# A nanobody against an NAD dependent epimerase/dehydratase family protein

The surface covered by the starting nanobody was partly hydrophobic and partly polar. The target, an NAD dependent epimerase/dehydratase family protein, offered a nonpolar patch of phenylalanine, isoleucine, leucine and methionine side chains, along with loops bearing lysines and hydrogen-bonding groups. All structures and binding changes described here were computed, not measured.

Target sequence: MPYRVILVGASGLIGSNLLSELIRSEAISEILLVLRRSTGISNPKVKELILNFDELNTYSSEIQGDIIYSCLGTTKSETPDPALYRKIDLEYPLNLAKFGLQNGVSQFHIISSLGADAESSNSYLKLKGELEQELKKLNIPSLHIYQPSFLIGERKENRLADKIMKPISSLIDPLLIGPLKKYRSIKAADVAKVMLNQSIKDLKGTFIYPSIQIQELA

Starting nanobody: QVQLQESGGGLVQPGGSLTLSCAASGYSISEYNMGWFRQAPGKENEGVAAILVPGGVKTYADSVKGRFTISRDNAKDTVYLRMNSLKPEDTAIYYCASFENNDDYYGGFDYWGQGTQVTVSS

Predicted complex (target, then binder):
Amino acid sequence: MPYRVILVGASGLIGSNLLSELIRSEAISEILLVLRRSTGISNPKVKELILNFDELNTYSSEIQGDIIYSCLGTTKSETPDPALYRKIDLEYPLNLAKFGLQNGVSQFHIISSLGADAESSNSYLKLKGELEQELKKLNIPSLHIYQPSFLIGERKENRLADKIMKPISSLIDPLLIGPLKKYRSIKAADVAKVMLNQSIKDLKGTFIYPSIQIQELA
Amino acid sequence: QVQLQESGGGLVQPGGSLTLSCAASGYSISEYNMGWFRQAPGKENEGVAAILVPGGVKTYADSVKGRFTISRDNAKDTVYLRMNSLKPEDTAIYYCASFENNDDYYGGFDYWGQGTQVTVSS
Repeated sequence: MPYRVILVGASGLIGSNLLSELIRSEAISEILLVLRRSTGISNPKVKELILNFDELNTYSSEIQGDIIYSCLGTTKSETPDPALYRKIDLEYPLNLAKFGLQNGVSQFHIISSLGADAESSNSYLKLKGELEQELKKLNIPSLHIYQPSFLIGERKENRLADKIMKPISSLIDPLLIGPLKKYRSIKAADVAKVMLNQSIKDLKGTFIYPSIQIQELA
Repeated sequence: QVQLQESGGGLVQPGGSLTLSCAASGYSISEYNMGWFRQAPGKENEGVAAILVPGGVKTYADSVKGRFTISRDNAKDTVYLRMNSLKPEDTAIYYCASFENNDDYYGGFDYWGQGTQVTVSS
């Protein structure tokens, strides 16, 4: 029986790859995109719910389906305000999970980070660790936490004038040998592929996928 | 808006020492991955050392391990590369860069400095 799914963060690096996988999959019958602004996508599987995430509770009854994928995230360059950063990376995904559970959603898939730790001195890793802890308290029947390392995606940066620089992942990965291989970069497309593949297995319990395991399952 | 500026390069004899500095403006470096990269004449750019956000892990190219030390001073928003026991093959333009971790937002812009020349010759 095909799944009805909810995707948040569809414009992001992982989320855009995942949307493409969901549209192509015979296992998926409906995709509800929860967005701040319309994408303009015209596809029979795709419906959009346009909202202000601060008002998510007023739309709680519309968060219905079998599976939620949360690909929400931001960068410090995009969102320098720490309070808004916390909303995007933690509060909004957590509220989405709570409302989805109330409506019978049985699977929740979330992008965390390699090194996520609620006791971290780094604010980003602390925030992701706190998100993981809060999600685990919700008794979600099928909770999937993905902890990728550095993501590989498209980047557009011309250094001043005439220099051509390799992507940082291609420069850093060779430094990451032996025990440090776990920090090597991972393709956003592979993360998305694994998220879909794990969801259609209909697994029960809590599953944590460090970056290396995501690569093995891709 | 966000800028990185390297300094401290120069001419040094084999076996000598230099410390490179990378001053950041427009943001706080404590929350970013920071790295040193170099390009020798006729060669491609390569990673030298990095401080990574997960666990504050420091990593080094095998060719510089034990000779180079990366560090940062968050109060000054400055990253350092202490280079000891310099060899002629360390001659290069050295670049500082900052980059974000495994966020699912577009892996958009890396920030690079302008570079500083290090020349090791007798």

Residues were numbered sequentially along each chain, not by an antibody scheme. The binder's Phe37, Phe99 and Trp112 together covered target Phe150, Met165, Ile168, Leu171 and Ile172. Its CDR2 loop reached target Leu175 and Tyr183, while its Glu31 and Glu44 formed salt bridges with target Lys76 and Lys166, respectively. Each variant was made from the template, the best design up to that point. Residues below are the binder's unless assigned to the target.

## The hydrophobic patch around target Phe150

Variant 1 carried Asn33Asp, Phe99Leu, Gly108Asp and Tyr111Phe. Asn33 had rested on target Phe150, and Phe99 on target Phe150, Ile168 and Ile172. Tyr111 had grazed target Ser77, and Gly108 had no stable partner. With these mutations, predicted binding appeared diminished. Leu99 no longer reached target Ile172, and the other new residues made no lasting contact. Thinner coverage of the patch was a plausible cause.

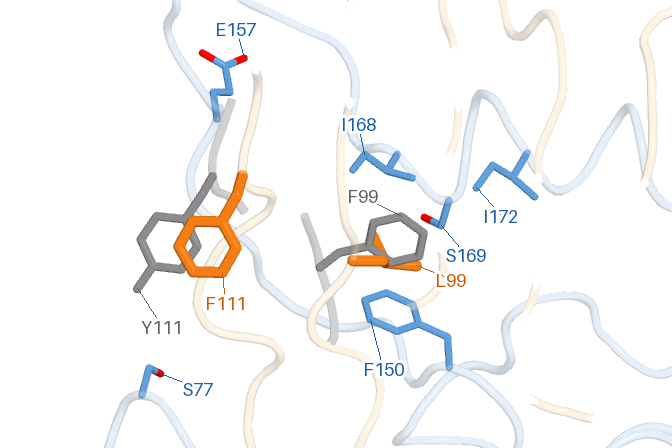
Phe99Leu and Tyr111Phe with target Ser77, Phe150, Ile168 and Ile172, showing old side chains in gray, new ones in orange and target residues in blue. Each close-up shows one of several predicted models, with close polar atoms joined by dashes; only those that persist from model to model count as bonds in the text.

Variant 2 combined Tyr32Arg, Leu52Phe and Asp110Pro. Tyr32 had brushed target Lys76, Leu52 had lain against target Phe150, and Asp110 had been unengaged. These changes left the modelled affinity about the same, so the template stayed. Phe52 added target Ile172 and Leu176, and Pro110 met target Ile168. However, the binder shifted, and Glu31 and Val53 lost packing, which may have cancelled the gains.

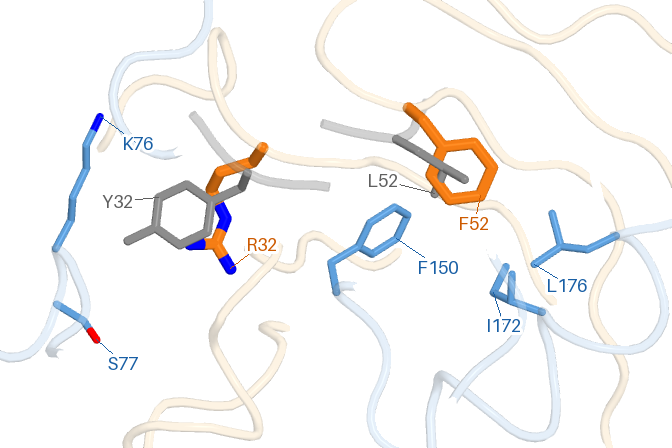
Leu52Phe and Tyr32Arg with target Lys76, Phe150, Ile172 and Leu176.

Variant 3 introduced Phe99Trp, Asn102Ser and Tyr106Arg in CDR3. Phe99 had occupied the hydrophobic patch, Asn102 had skimmed target Tyr124 and Leu151, and Tyr106 had lacked a partner. This binder was a stronger predicted hit and became the template. Trp99 kept the same neighbors, Ser102 lay lightly along target Pro148 to Leu151, and Arg106 formed a salt bridge with target Glu78. The Ser30 and Gly108 backbones gained hydrogen bonds to target Asn122 and Lys156, respectively. Added polar anchoring probably helped, although no mutation was tested alone.

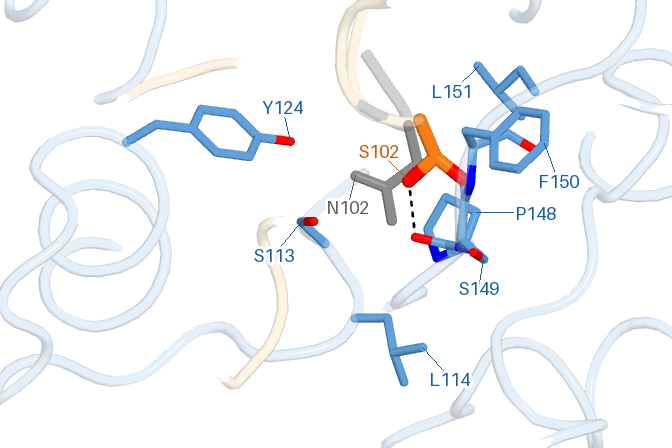
Asn102Ser with target Ser113, Tyr124 and Pro148 to Leu151.

Variant 4 contained Thr59Tyr, Ala97Ile and Phe109Trp. Thr59 had nestled against target Leu175 and Leu176, hydrogen-bonding to the former's backbone. Ala97 had just reached target Ile168, and Phe109 had leaned on target Ser77 and Lys156. In their presence, the substitutions left predicted binding greatly diminished. No reliable pose emerged, so contacts could not explain the loss. Each replacement was larger, making crowding a possibility.

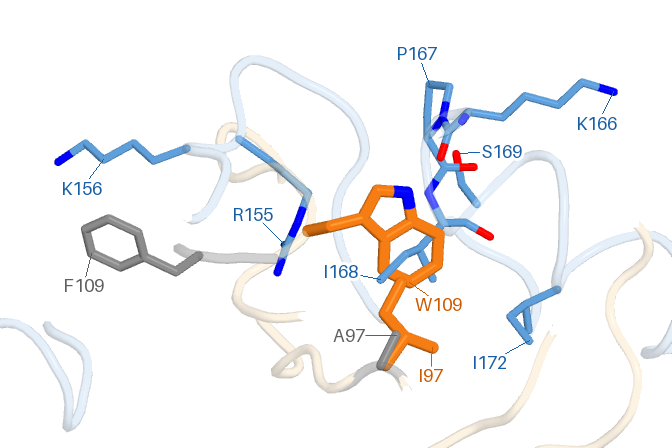
Phe109Trp and Ala97Ile, laid onto the earlier design's pose, with target Arg155, Lys156, Ile168 and Ile172.

## CDR3 and the target loops around Leu13, Gly73 and Arg155

Variant 5 brought Pro54Thr, Asn101Gly, Ser102Pro and Asp104Ser. Pro54 had contacted target Tyr183, and Asn101 target Tyr124. Ser102 had lightly touched the target's Phe150 loop, and Asp104 target Leu13 and Leu151. The changes sharply decreased computed affinity. The contacts did not readily explain this: Thr54 kept its partner, Pro102 packed more closely, and Ser104 bonded to the backbone of target Leu13 and Cys71. A flexible glycine beside a rigid proline may have altered the shape CDR3 preferred.

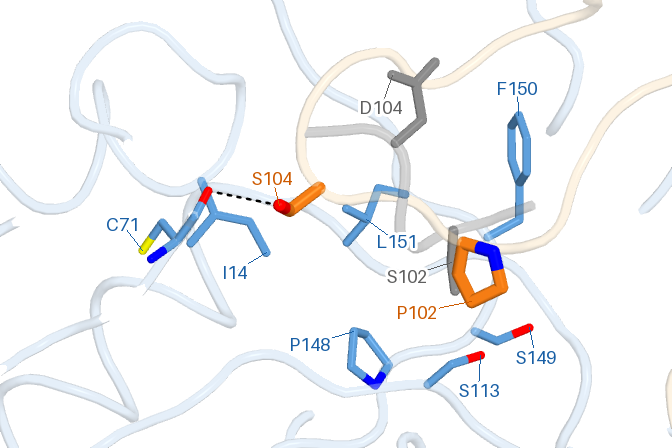
Ser102Pro and Asp104Ser with target Cys71, Ser113, Ser149 and Phe150.

Variant 6 carried Trp99Phe, Asp104Asn, Tyr105Asp and Phe109Leu. Trp99 had covered the hydrophobic patch, and Asp104 had grazed target Leu13 and Leu151. Tyr105 had rested on target Gly73 and Thr74, and Phe109 on target Ser77 and Lys156. The result was a far weaker predicted hit than the template. The binder moved, Asp105 settled against target Cys71 and Leu72, Phe99 missed target Ile172, and Pro54 left target Tyr183. Placing a carboxylate against uncharged residues may have been costly, since it must shed water without an opposite charge in return.

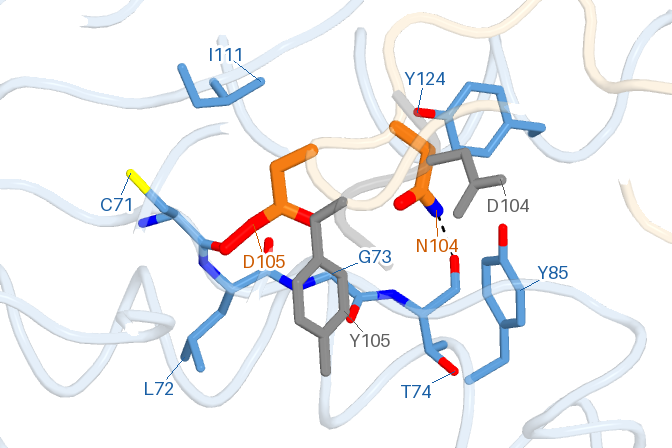
Tyr105Asp and Asp104Asn with target Cys71 to Thr74 and Tyr124.

Variant 7 paired Leu52Pro with Glu100Leu. Leu52 had touched target Tyr183, and Glu100 had hydrogen-bonded to target Ser77. With this pair, modelled binding appeared much reduced, and the binder could not be placed with confidence. Leucine cannot make glutamate's side-chain hydrogen bond, and proline might have distorted CDR2, so either could have been responsible.

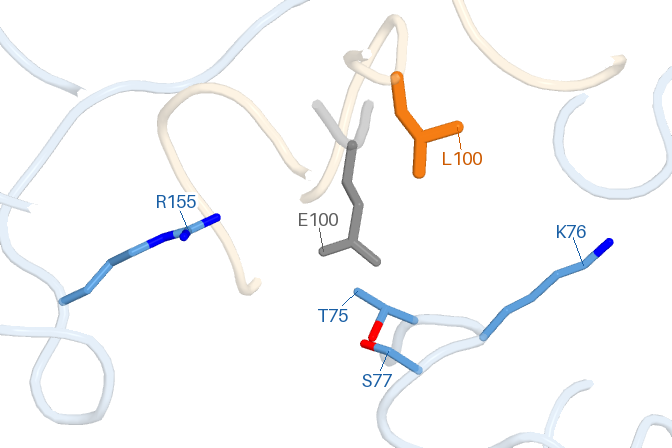
Glu100Leu with target Thr75, Lys76, Ser77 and Arg155.

Variant 8 repeated only Trp99Phe and Phe109Leu, replacing the rings on the hydrophobic patch and on target Ser77 and Lys156. These changes did not appreciably alter predicted affinity and were not kept. Phe99 retained tryptophan's partners, while Leu109 made only glancing contact. Variant 6's loss therefore seemed to involve Asp104Asn or Tyr105Asp.

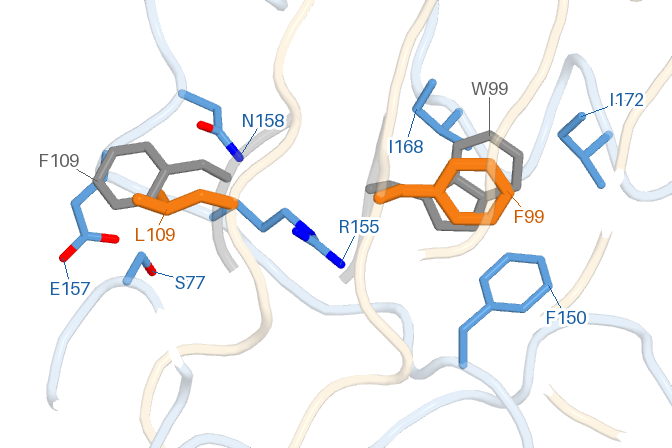
Trp99Phe and Phe109Leu with target Ser77, Phe150, Arg155, Ile168 and Ile172.

Variant 9 combined Asp104Asn and Asp110Thr. Asp104 had sat loosely by target Leu13 and Leu151. Asp110 had paired with target Arg155, touched target Ile168 and made backbone bonds to target Lys156 and Asn158. This binder was a stronger computed hit and became the template. Asn104 hydrogen-bonded to the backbone of target Leu13 and Cys71. Thr110 gave up the salt bridge but kept the backbone bonds and met target Glu157. Unlike aspartate, asparagine can donate a side-chain hydrogen bond, which probably suited exposed backbone, though the two mutations shared the credit. Tyr105Asp now looked the likelier liability in variant 6.

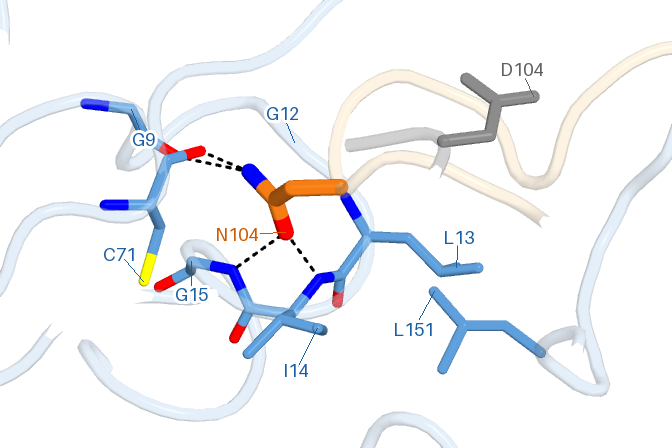
Asp104Asn, with the old binder laid onto the new pose, beside target Gly12, Leu13, Cys71 and Leu151.

Variant 10 introduced Leu52Val and Tyr105Phe. Leu52 had contacted target Tyr183, while Tyr105 had rested on target Glu78 and bonded through its backbone to target Leu13. With both mutations present, predicted binding appeared essentially unaffected, and the template stood. Val52 lost contact and Phe105 stayed on target Glu78, suggesting that neither leucine's reach nor tyrosine's hydroxyl was essential.

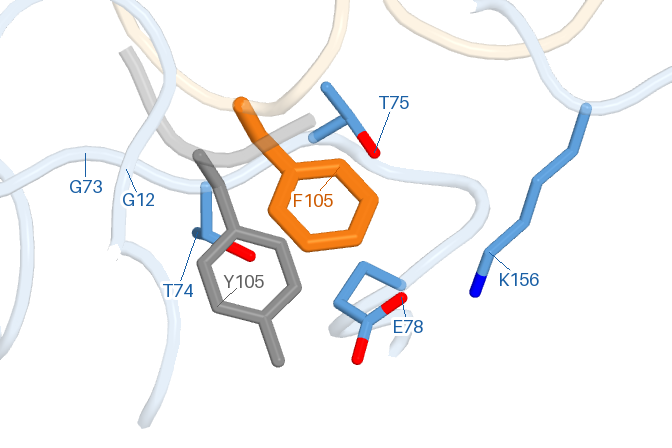
Tyr105Phe with target Gly73, Thr74, Thr75 and Glu78.

## The surfaces around target Tyr124, Glu157 and Tyr183

Variant 11 contained Asn101Tyr, Asp103Ser and Tyr105Ser. Asn101 had skimmed the surface around target Tyr124, and Tyr105 had touched target Leu13 and Glu78. Asp103 had formed a salt bridge with target Lys128 while lying near the like charge of target Asp89. The changes left expected affinity about level and were not adopted. Tyr101 packed against target Tyr124, Ser149 and Phe150, and the Ser103 and Ser105 backbones bonded to target Tyr124 and Leu13, respectively. Removing an attraction and a repulsion together may have balanced out.

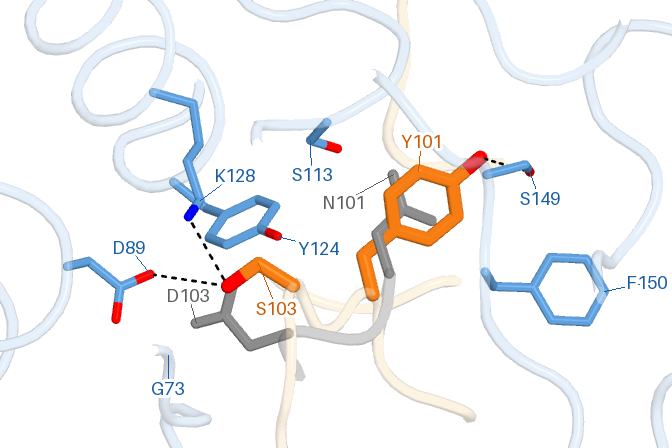
Asp103Ser and Asn101Tyr with target Asp89, Tyr124, Lys128 and Phe150.

Variant 12 carried Ser102Asn, Arg106Tyr, Gly107Pro and Thr110Asp. Ser102 and the Gly107 backbone had hydrogen-bonded to target Arg155. Arg106 had sat near the like-charged target Lys156, and Thr110 had run along target Lys156 to Asn158. This was a weaker predicted hit than the template. Tyr106 and Pro107 found packing, and Asp110 regained its salt bridge, but positions 100, 102 and 107 lost their hydrogen bonds to target Arg155. That network may have mattered more than the charge pair.

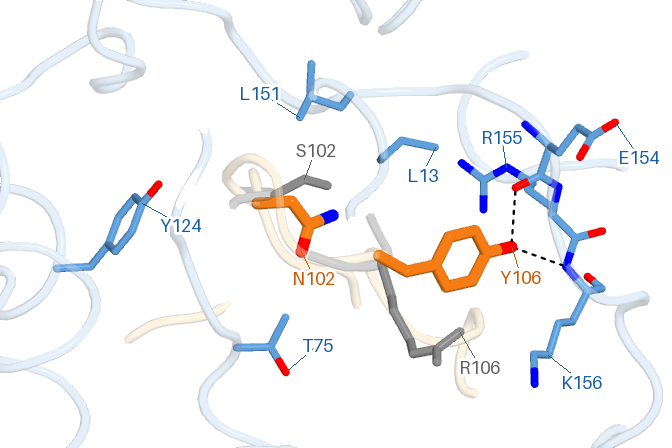
Arg106Tyr and Ser102Asn with target Tyr124, Leu151, Arg155 and Lys156.

Variant 13 paired Leu52Tyr with Asp103Leu. Leu52 had met target Tyr183, and Asp103 had lain among target Gly73, Asp89, Tyr124 and Lys128. With these replacements, modelled binding appeared diminished. Tyr52 turned to target Leu176, and Leu103 moved to target Pro148 through Leu151. Leucine was probably a poor match for the polar site it left, although its effect was not isolated.

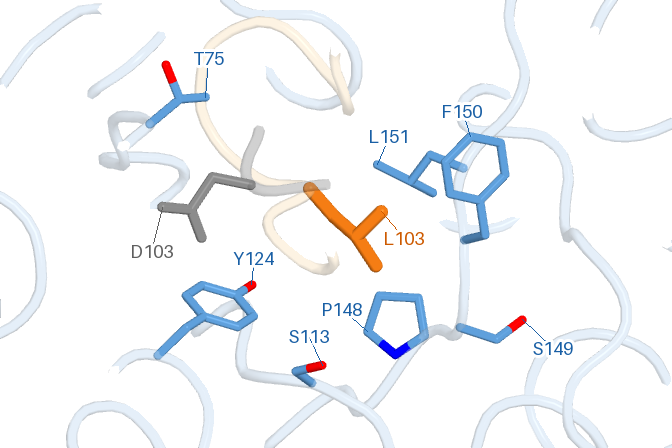
Asp103Leu with target Tyr124 and Pro148 to Leu151.

Variant 14 combined Ser30Val and Thr110Arg. Ser30 had made a backbone bond to target Asn122, and Thr110 to target Lys156 and Asn158. The changes did little to computed affinity, and the template was retained. Arg110 formed a salt bridge with target Glu157 and reached target Phe150 and Ile168. Both positions lost their earlier backbone bonds, perhaps an even trade.

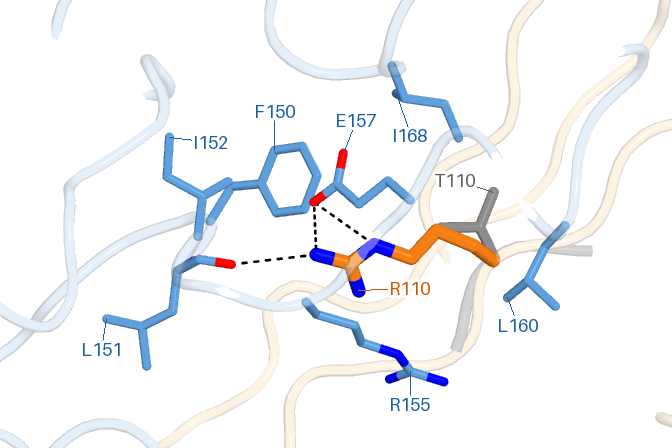
Thr110Arg with target Phe150, Leu151, Glu157 and Ile168.

Variant 15 introduced Thr59Met, Trp99Phe, Arg106His and Thr110Tyr. Thr59 had bonded to target Leu175, Trp99 had covered the hydrophobic patch, and Arg106 and Thr110 had faced the target's Lys156 loop. This binder was a far weaker predicted hit. Met59, His106 and Tyr110 made only faint contact, and Phe99 missed target Ile172. Because variant 8 had tolerated Trp99Phe, the hydrogen bonds lost at positions 59 and 110 seemed likelier contributors.

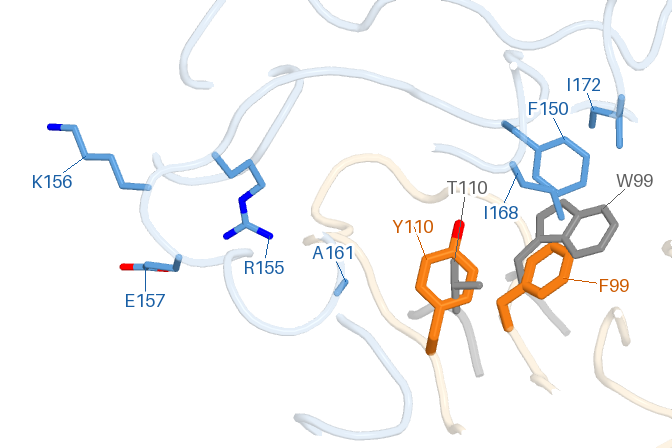
Thr110Tyr and Trp99Phe with target Phe150, Lys156, Glu157, Ile168 and Ile172.

Variant 16 carried Pro54Val, Gly55Asp, Asp103Ser and Tyr105Ser. Pro54 had touched target Tyr183, and Gly55 had lacked a partner. Asp103 had faced target Asp89 and Lys128, and Tyr105 target Leu13 and Glu78. With these mutations, predicted binding appeared enhanced, and all were kept. Val54 added target Leu114 and Gly115, and Asp55 hydrogen-bonded to target Tyr183. Ser103 bonded to target Tyr124 and Lys128 without the charge repulsion, and Ser105 kept the backbone bond to target Leu13. Both serines had appeared in variant 11 without a net gain, which pointed toward the CDR2 pair, although Asn101Tyr complicated that comparison.

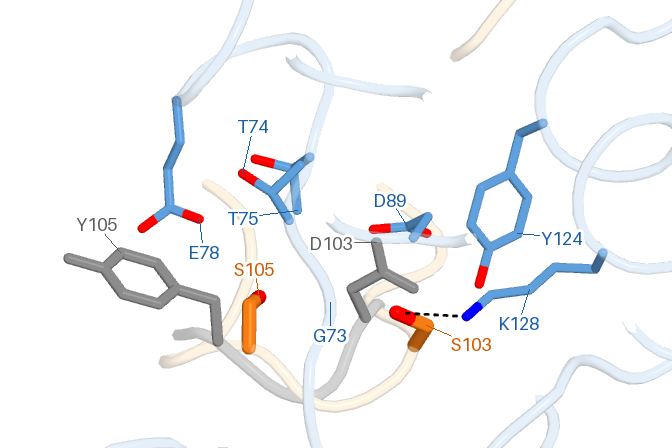
Asp103Ser and Tyr105Ser with target Gly73, Glu78, Asp89, Tyr124 and Lys128.

## The whole interface

Variant 16 was the best design overall, with a confidently modelled interface and far better predicted binding than the start. It carried Pro54Val, Gly55Asp, Phe99Trp, Asn102Ser, Asp103Ser, Asp104Asn, Tyr105Ser, Tyr106Arg and Asp110Thr.

Final nanobody: QVQLQESGGGLVQPGGSLTLSCAASGYSISEYNMGWFRQAPGKENEGVAAILVVDGVKTYADSVKGRFTISRDNAKDTVYLRMNSLKPEDTAIYYCASWENSSNSRGGFTYWGQGTQVTVSS

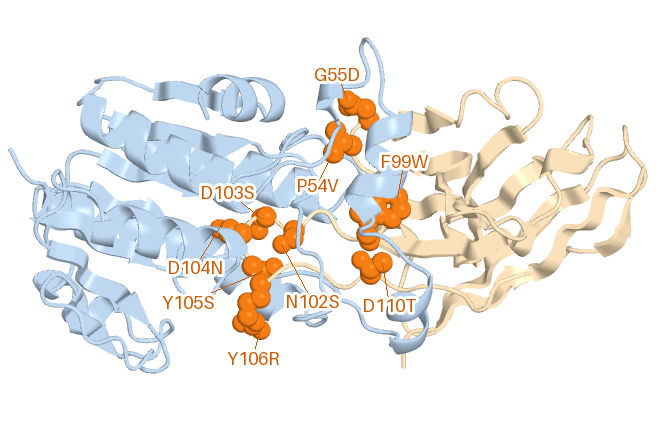
The final complex, with the target in pale blue, the binder in pale orange and side chains that differ from the start as orange spheres.

The predictions favored an aromatic residue at position 99, tryptophan or phenylalanine, over target Phe150, Ile168 and Ile172. Framework Phe37 and Trp112 extended that cover but were never varied. In CDR2, they favored a compact hydrophobic side chain at 54, a hydrogen-bonding one at 55 beside target Tyr183, and Thr59 on the backbone of target Leu175.

Elsewhere in CDR3, the favored design kept Glu100 on the target's Ser77 loop and used small, neutral polar residues at 102 to 105 and 110, with many hydrogen bonds running to target backbone. Position 105 accepted tyrosine, phenylalanine or serine, and a salt bridge from 110 brought no evident advantage.

The predictions argued against aspartate at 105, leucine at 99, 100 or 103, bulky replacements at 59, and proline at 52, 102 or 107. Each was tried only alongside other mutations, so these cautions remained inferences.